# Reshaping a nanobody against a bacterial thiol peroxidase

Our target is a putative bacterial thiol peroxidase, possibly a single domain of it: MTAPTKAPSAQVSSTTTQTDGYSTEPKILSVTPSLDTPVCDLQAHRFNDEAAQLPGDVVVMNVSMDLPFAINRFCLTGNVDHIKVLSDHRDGAFGLAYGVLIKELRLLARAIFVLDKNDVVRYVELVPEATTPPDYDAALGAARKLL

Our starting binder is this nanobody: QVQLQESGGGLVAAGGSLRLSCAASGNISSIFVMGWYRQAPGKERELVASIFKVGLINYADSVKGRFTISRDNAKNTVYLAMASLKPEDTAVYYCAAAMRRRFDIGRQKPEDYDYWGQGTQVTVSS

Modelled complex:
């Protein structure tokens, strides 16, 4: 019997993008319950700003259960264009695979995953309280160590 | 308080198999990661495998493909299935657990773990 050594693959959508095999670059997966809440809004904007300051070698993705239409509106009105903003709404496949789906609410727990260029998870944070932001500096530091 | 109790160690011939168990009890709802460390005589404890609350699994390079960590949440028990055992796997195996909400998976250290079992001896004869 073999246990997985890589981050699980999962199909997420706003343009049907998968979370693994997509690039050879390190990745930050920024997981939020919903972009329509203040903490999630700030989380997406903080990573958008930080992604603009990173070398071009790190891919930053926000994943939530928001519908793709709401995501598009969020990105356009907030000028969020340095990160990928993706939806797990259809099947919750990302949430199930990464162990962050809150089934009763059909929302994702707040979490950060940092993957290396081979899609191995190198850093994880699970934020237990919905109103508590993640440790942005720790996540960015973990990503920089992979460059 | 969390208590960890290992079992399943023993003497086995090279190429053989063993399955270690670690039962957790006490205030276990906040455990973020459980793992196995081992310590050979005269050496420092080294990480063997870890399993995170979110299901992520990490192995030391020396055991990849031979060892499998798994979890039974109903029994609050983590297992280490060890196959193709080698004499260099001889060590005391310790179960460990940590409650912090974040981990640098590639740089896990014994001091990152809050609770430890008493250890179980694994001896692989050549």
């Amino acid at each position: 019997m073999t246990a997985p050594t890589k981050a699980p693959s999962a199909q997420v959508s706003s343009t049907t993008t998968q979370t693994d095999g997509y690039s050879t670059e390190p990745k930050i997966l920024s997981v939020t319950p919903s972009l329509d809440t203040p903490v999630c809004d700030l989380q997406a904007h903080r990573f958008n700003d930080e992604a603009a300051q990173l070398p071009g070698d790190v891919v930053v993705m926000n994943v939530s259960m928001d519908l793709p239409f709401a995501i598009n509106r969020f990105c356009l009105t907030g000028n969020v264009d340095h990160i990928k903003v993706l939806s797990d709404h259809r099947d919750g496949a990302f949430g199930l695979a990464y162990g962050v789906l809150i089934k009763e609410l059909r929302l994702l727990a707040r979490a950060i995953f940092v993957l290396d260029k081979n899609d191995v998870v190198r850093y994880v944070e699970l934020v237990p309280e919905a109103t508590t932001p993640p440790d942005y500096d720790a996540a960015l530091g973990a990503a920089r160590k992979l460059l | 308080q969390v208590q960890l109790q290992e079992s399943g160690g023993g003497l086995v011939a090279a190429g053989g198999s063993l399955r270690l168990s670690c039962a957790a009890s006490g205030n276990i709802s906040s455990i973020f990661v459980m793992g196995w460390y081992r310590q050979a005589p005269g050496k420092e404890r080294e990480l063997v495998a870890s399993i995170f609350k979110v299901g992520l699994i990490n192995y030391a390079d020396s055991v990849k493909g031979r060892f499998t960590i798994s979890r039974d949440n109903a029994k609050n028990t983590v297992y280490l299935a060890m196959a193709s055992l080698k004499p260099e796997d001889t060590a005391v195996y310790y179960c460990a657990a940590a409650m912090r909400r974040r981990f640098d998976i590639g740089r896990q250290k014994p001091e990152d773990y809050d609770y430890w079992g008493q250890g179980t001896q694994v001896t692989v004869s050549s």

The site centers on the target strand from V121 to L126. The binder's CDR3 loop runs alongside it, making backbone hydrogen bonds, while CDR1 and CDR2 cover a hydrophobic patch formed by target F113, V121, V124 and L126. We number each chain sequentially, without an antibody numbering scheme.

All the structures and outcomes here are computed predictions, not measurements. Each mutant is built on the best design so far, which we call the parent sequence.

## 1. F32M+D104I

Binder F32, in CDR1, rests on target V124 and L126, while D104, in CDR3, forms a salt bridge with target K145. With F32M+D104I, the binder is expected to bind less tightly. No reliable bound arrangement emerges. Losing either the aromatic ring or the charge pair could be responsible, and we keep the starting sequence.

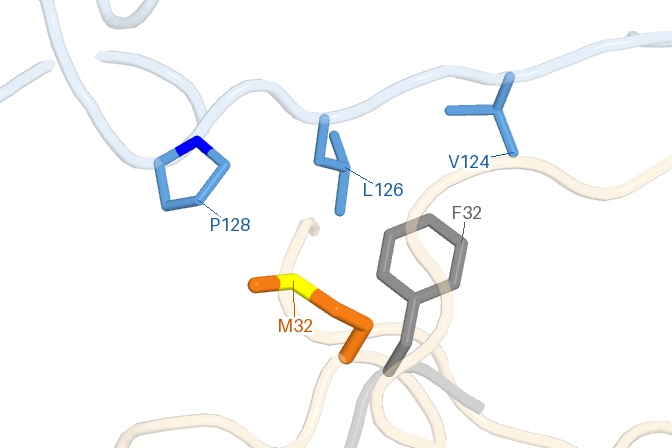
F32M is shown with the old side chain in gray, the new one in orange, and target V124, L126 and P128 in blue. Throughout, dashed lines are the polar contacts of just the one model drawn; the description keeps to bonds found in a majority of the models.

## 2. F103M

Binder F103, in CDR3, shares a backbone hydrogen bond with target V124. In this binder, F103M is predicted to boost binding greatly. The backbone bond persists, and binder N58 gains a contact with target T2. Flexible methionine may let the loop settle more comfortably than a rigid ring does, though the local contacts don't explain the gain. This mutant becomes the parent sequence.

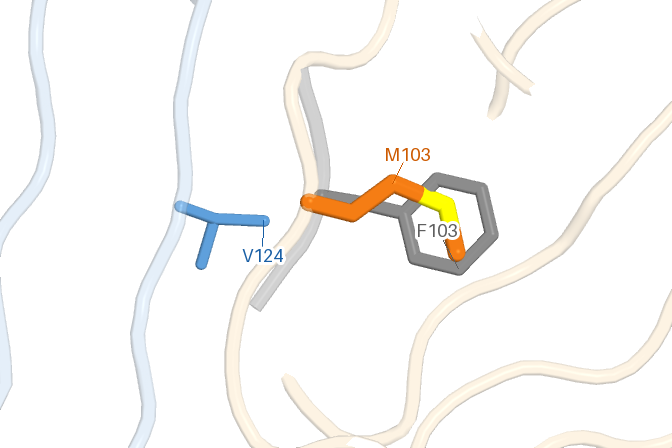
F103M is shown beside target V124.

## 3. F52M+R107Y

Binder F52, in CDR2, lies against target V124, and R107, in CDR3, sits near the similarly charged target K145. The modeled complex suggests that F52M+R107Y greatly loosens binding relative to the parent sequence. The mutant cannot be placed with confidence. Removing a repulsion sounds helpful, but tyrosine may fit poorly, or the ring at 52 may matter more.

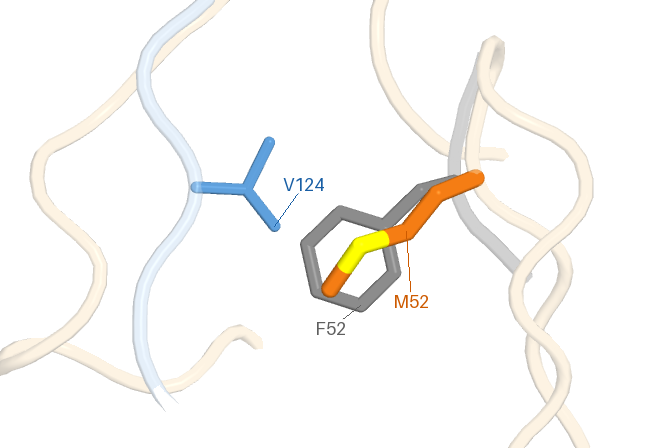
F52M appears next to target V124.

## 4. V54F+R101M

Binder V54, in CDR2, touches target G99, F113 and L126. Binder R101, in CDR3, forms a salt bridge with target E125, touches V127 and P128, and hydrogen-bonds to the backbones of L126 and P133. With V54F+R101M in place, the binder is predicted to fall far short of the parent sequence. We get no dependable complex. Phenylalanine may crowd the space valine fills, but we cannot separate the changes.

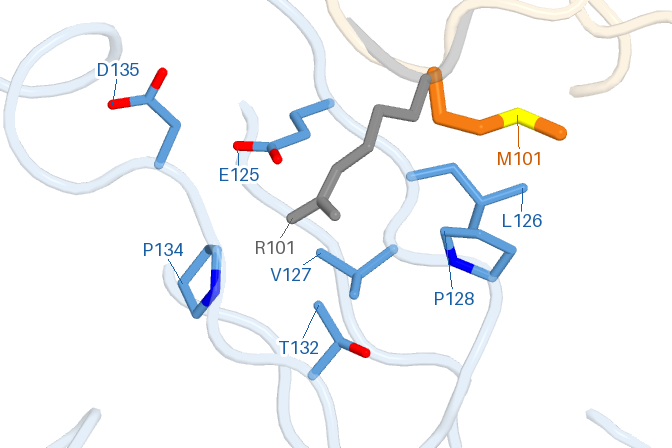
R101M is shown among target residues including E125, L126, V127 and P128.

## 5. F52L+R101W

Again, binder F52 covers target V124, and binder R101 reaches along target E125 to P128. Here is the binder carrying F52L+R101W, which is expected to bind far more weakly than the parent sequence. Its position on the target is uncertain. Leucine may be a poor substitute for a flat ring, or tryptophan may be too bulky beside the strand.

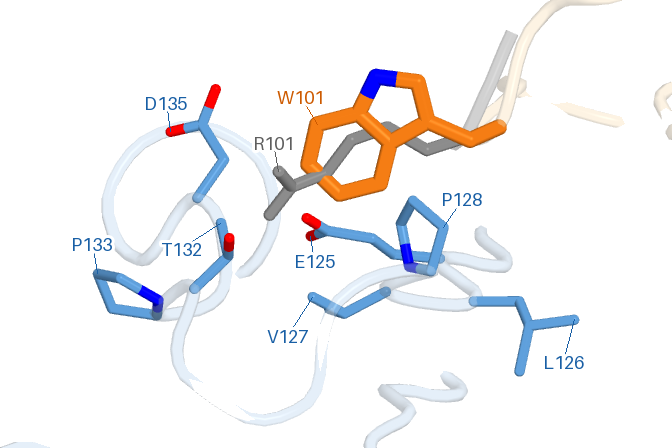
R101W is shown with nearby target residues, including E125, P128 and P133.

## 6. N58R+G106N

Binder N58, in CDR2, hydrogen-bonds to target T2 and the A3 backbone, and touches P4. Binder G106, in CDR3, just grazes target T2 and R122. When you put N58R+G106N into the binder, predicted affinity falls sharply. No convincing binding mode remains. Arginine may be too long here, or the loop may need glycine's flexibility.

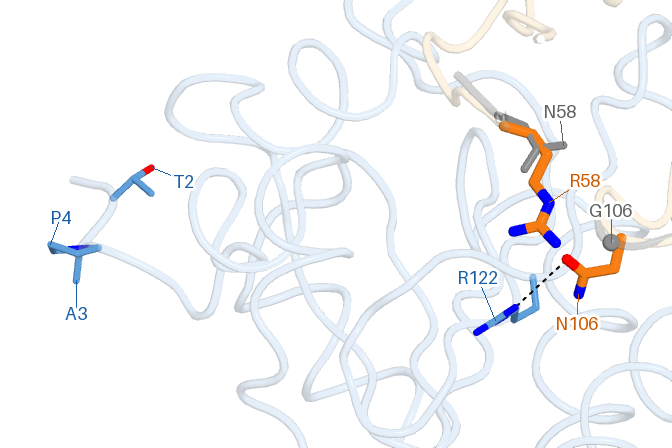
N58R+G106N is shown with target T2, A3, P4 and R122.

## 7. R101A

Now we trim binder R101, with its salt bridge to target E125 and its contacts around P128. With R101A, the binder is expected to bind about as tightly as before. Alanine keeps only the backbone hydrogen bond to target L126. So arginine's side chain seems to add little overall, perhaps because immobilizing it and stripping away its water offsets what it gains. The parent sequence keeps R101.

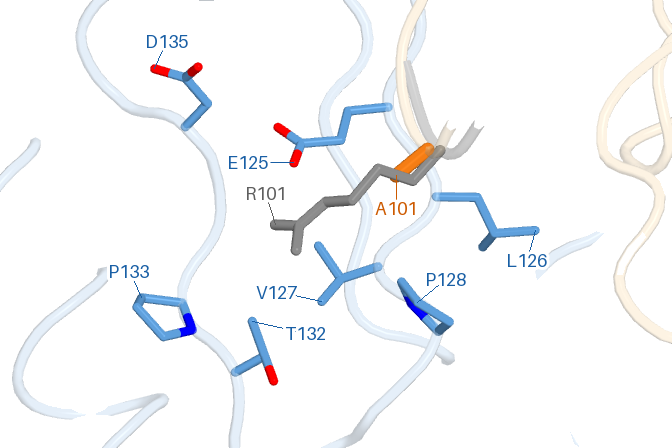
R101A appears among target residues including E125, L126, P128 and P133.

## 8. R102I+I105F

In CDR3, R102 touches target Y123 and forms salt bridges with E125 and D135. Binder I105 nestles against target P4, V121, R122 and V124, with a backbone bond to R122. In this binder, R102I+I105F severely reduces predicted binding. We have no trustworthy contacts to inspect. Either a branched residue at 102 or a large ring at 105 could disturb the pairing with the strand.

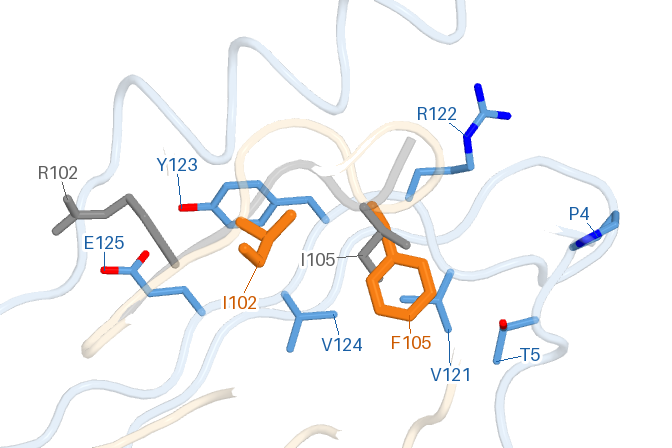
R102I+I105F is shown with target P4, T5 and V121 through E125.

## 9. Y59S+R102S

Binder Y59, in CDR2, makes a backbone hydrogen bond with target A3, while binder R102 engages target Y123, E125 and D135. The modeled complex suggests that Y59S+R102S tightens binding relative to the parent sequence.

S102 still touches target Y123 and E125, without the salt bridges. S59 only brushes target T2 and A3, and binder N58 loses its packing against T2. Those losses don't explain an improvement, though smaller side chains may ease the fit. We carry both changes forward.

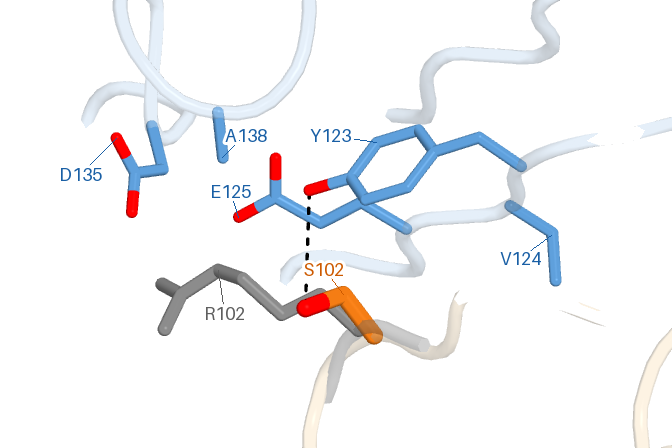
R102S is shown with target Y123, V124, E125, D135 and A138.

## 10. V54E+S102A

Binder V54 sits against target F113 and L126, and binder S102 against target Y123 and E125. With V54E+S102A in place, the binder is predicted to underperform the parent sequence by a wide margin. No credible complex appears. A plausible reason is the cost of burying glutamate's charge on a hydrophobic patch, although alanine may contribute.

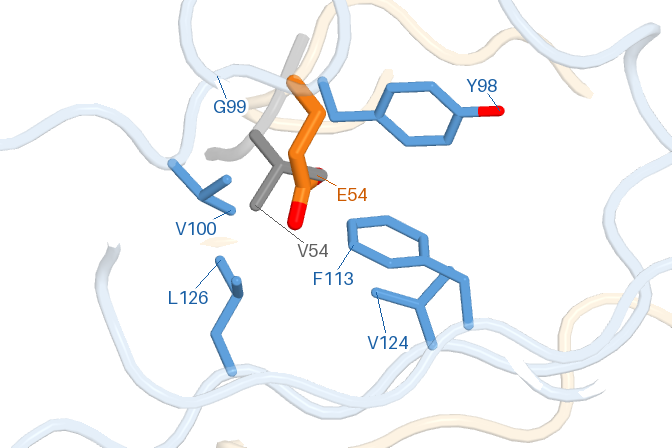
V54E appears with target Y98, G99, V100, F113, V124 and L126.

## 11. S102A+G106E

Binder S102 contacts target Y123 and E125, while binder G106 hardly reaches target T2 and R122. Here is the binder carrying S102A+G106E, which trails the parent sequence in predicted binding. A102 keeps serine's neighbors, and E106 gains a contact with target P4 and a salt bridge with R122. Losing serine's hydroxyl or glycine's backbone freedom may outweigh those additions.

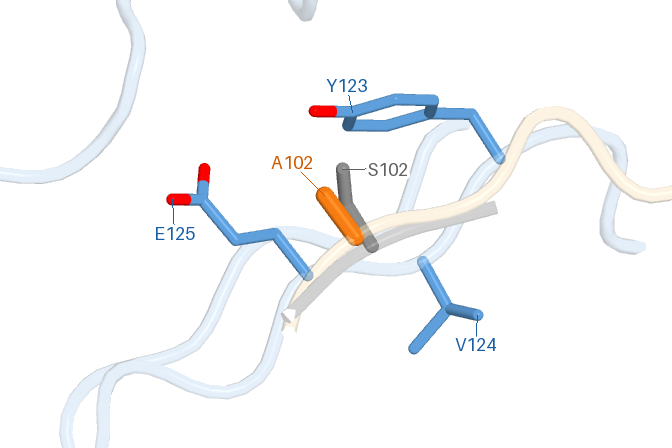
S102A is shown beside target Y123, V124 and E125.

## 12. F32W+I57V

Binder F32 covers target V124 and L126, and I57, in CDR2, hydrogen-bonds through its backbone to target T5. When you put F32W+I57V into the binder, computed affinity drops steeply. The bound arrangement is unresolved. Since valine could keep a backbone bond, crowding by tryptophan is a reasonable suspicion, but this pair cannot establish it.

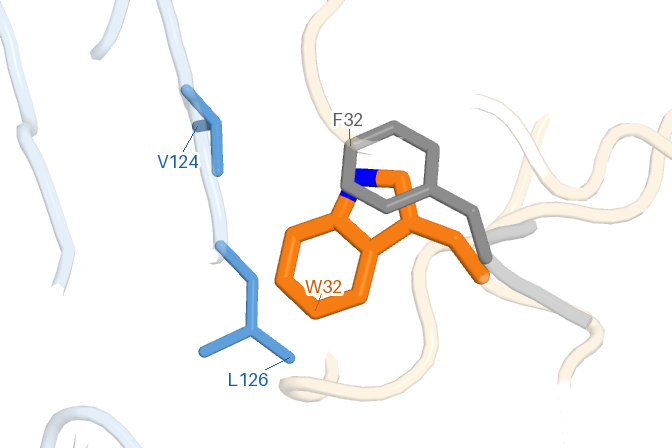
F32W is shown against target V124 and L126.

## 13. M103F

Binder M103 pairs with the backbone of target V124, and this change restores the original phenylalanine. With M103F, the binder is expected to bind less tightly. The backbone bond survives, so the difference probably lies in how the side chain is accommodated. Methionine is now favored in two sequence backgrounds, and it stays.

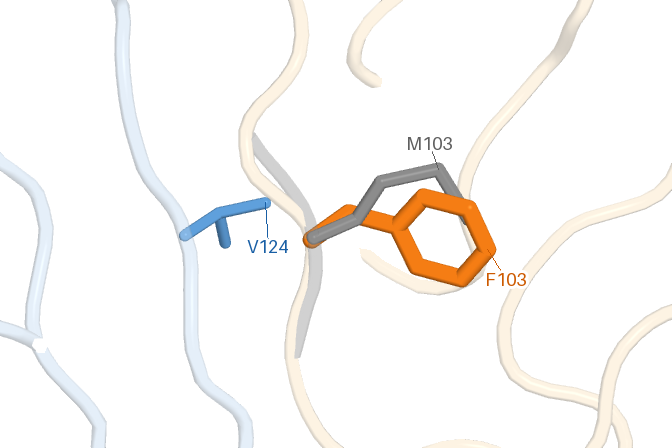
M103F appears beside target V124.

## 14. R101S+I105V

Binder R101 contacts target E125, L126, P128 and P133, while binder I105 lies against target V121, R122 and V124. In this binder, R101S+I105V is predicted to boost binding.

S101 keeps just the backbone bond to target L126. V105 keeps its bond to target R122 and touches Y123 in place of V124. Shorter side chains may seat the loop better, though neither change can take the credit alone. Both enter the parent sequence.

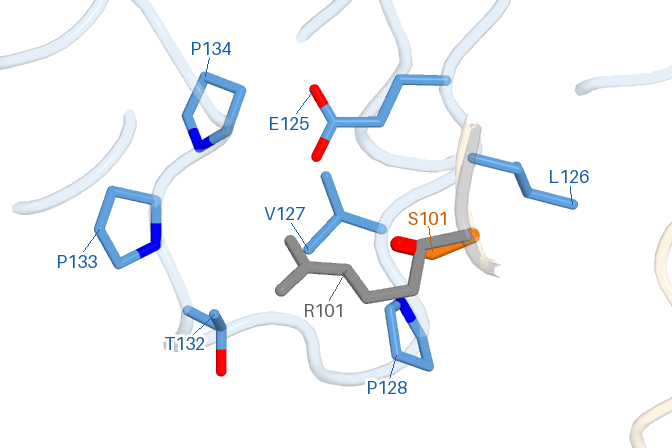
R101S is shown among target residues including E125, L126, P128 and P133.

## 15. S101T+V105Y

Binder S101 bonds to the backbone of target L126, and binder V105 fits against target V121, R122 and Y123. The modeled complex suggests that S101T+V105Y greatly loosens binding relative to the parent sequence. Its geometry is unreliable. Both mutants with a ring at 105 fare badly, hinting at limited room, but each carries another change.

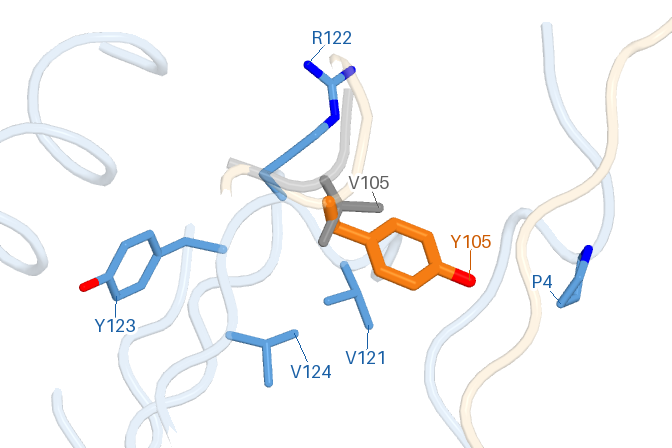
V105Y is shown with target P4 and V121 through V124.

## 16. S101G

Next we remove the side chain of binder S101, whose contact is that backbone bond to target L126. With S101G in place, the binder is predicted to underperform the parent sequence. The bond remains, so contacts don't explain the loss. Glycine may make this stretch too flexible, raising the cost of ordering it.

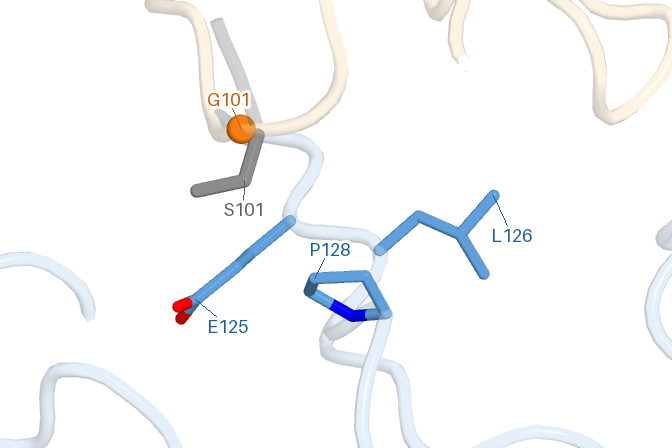
S101G appears with target E125, L126 and P128.

## 17. S102T

Binder S102 rests against target Y123 and E125, and threonine adds a methyl group. Here is the binder carrying S102T, which is expected to bind far more weakly than the parent sequence. T102 touches the same residues, leaving the drop unexplained by contacts. Branching next to the backbone may strain the fit, which would also agree with the mutant containing R102I.

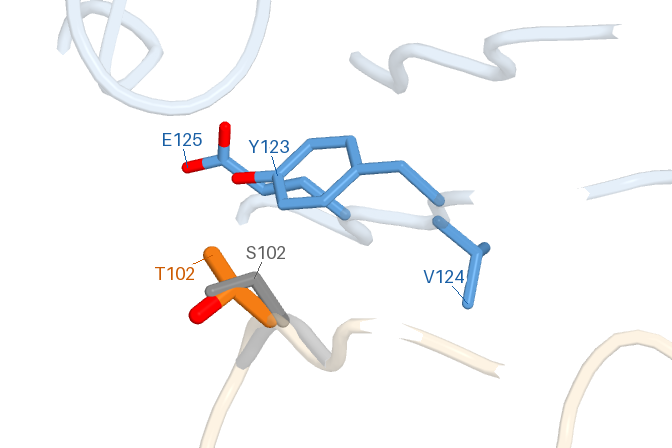
S102T is shown alongside target Y123, V124 and E125.

## What this target wants

The best design overall is mutant 14, carrying Y59S+R101S+R102S+F103M+I105V: QVQLQESGGGLVAAGGSLRLSCAASGNISSIFVMGWYRQAPGKERELVASIFKVGLINSADSVKGRFTISRDNAKNTVYLAMASLKPEDTAVYYCAAAMRSSMDVGRQKPEDYDYWGQGTQVTVSS

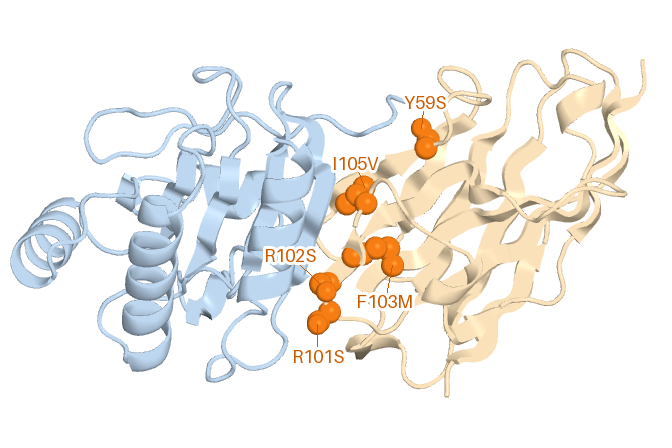
The whole final complex shows the target in pale blue, the binder in pale orange, and the side chains that differ from the start as orange spheres.

This design is predicted to bind far better than the starting nanobody, with moderate confidence in its interface.

The predictions favor a CDR3 whose backbone at 101, 103 and 105 pairs with target L126, V124 and R122. They favor methionine over phenylalanine at 103, the clearest individual gain. Serines at 59, 101 and 102 and valine at 105 also suit the site, although they arrive in pairs. Binder F32, F52, V54 and L56 supply hydrophobic cover, and binder D104 keeps its salt bridge with target K145.

They disfavor glycine at 101 and threonine at 102. Less directly, the paired changes caution against rings at 105, bulk or charge at 54, and replacing F32, F52 or G106. Extra salt bridges are no guarantee of a gain. Above all, the predictions favor compact side chains that let the loop lie along the target strand, with hydrophobic residues covering the patch beside it.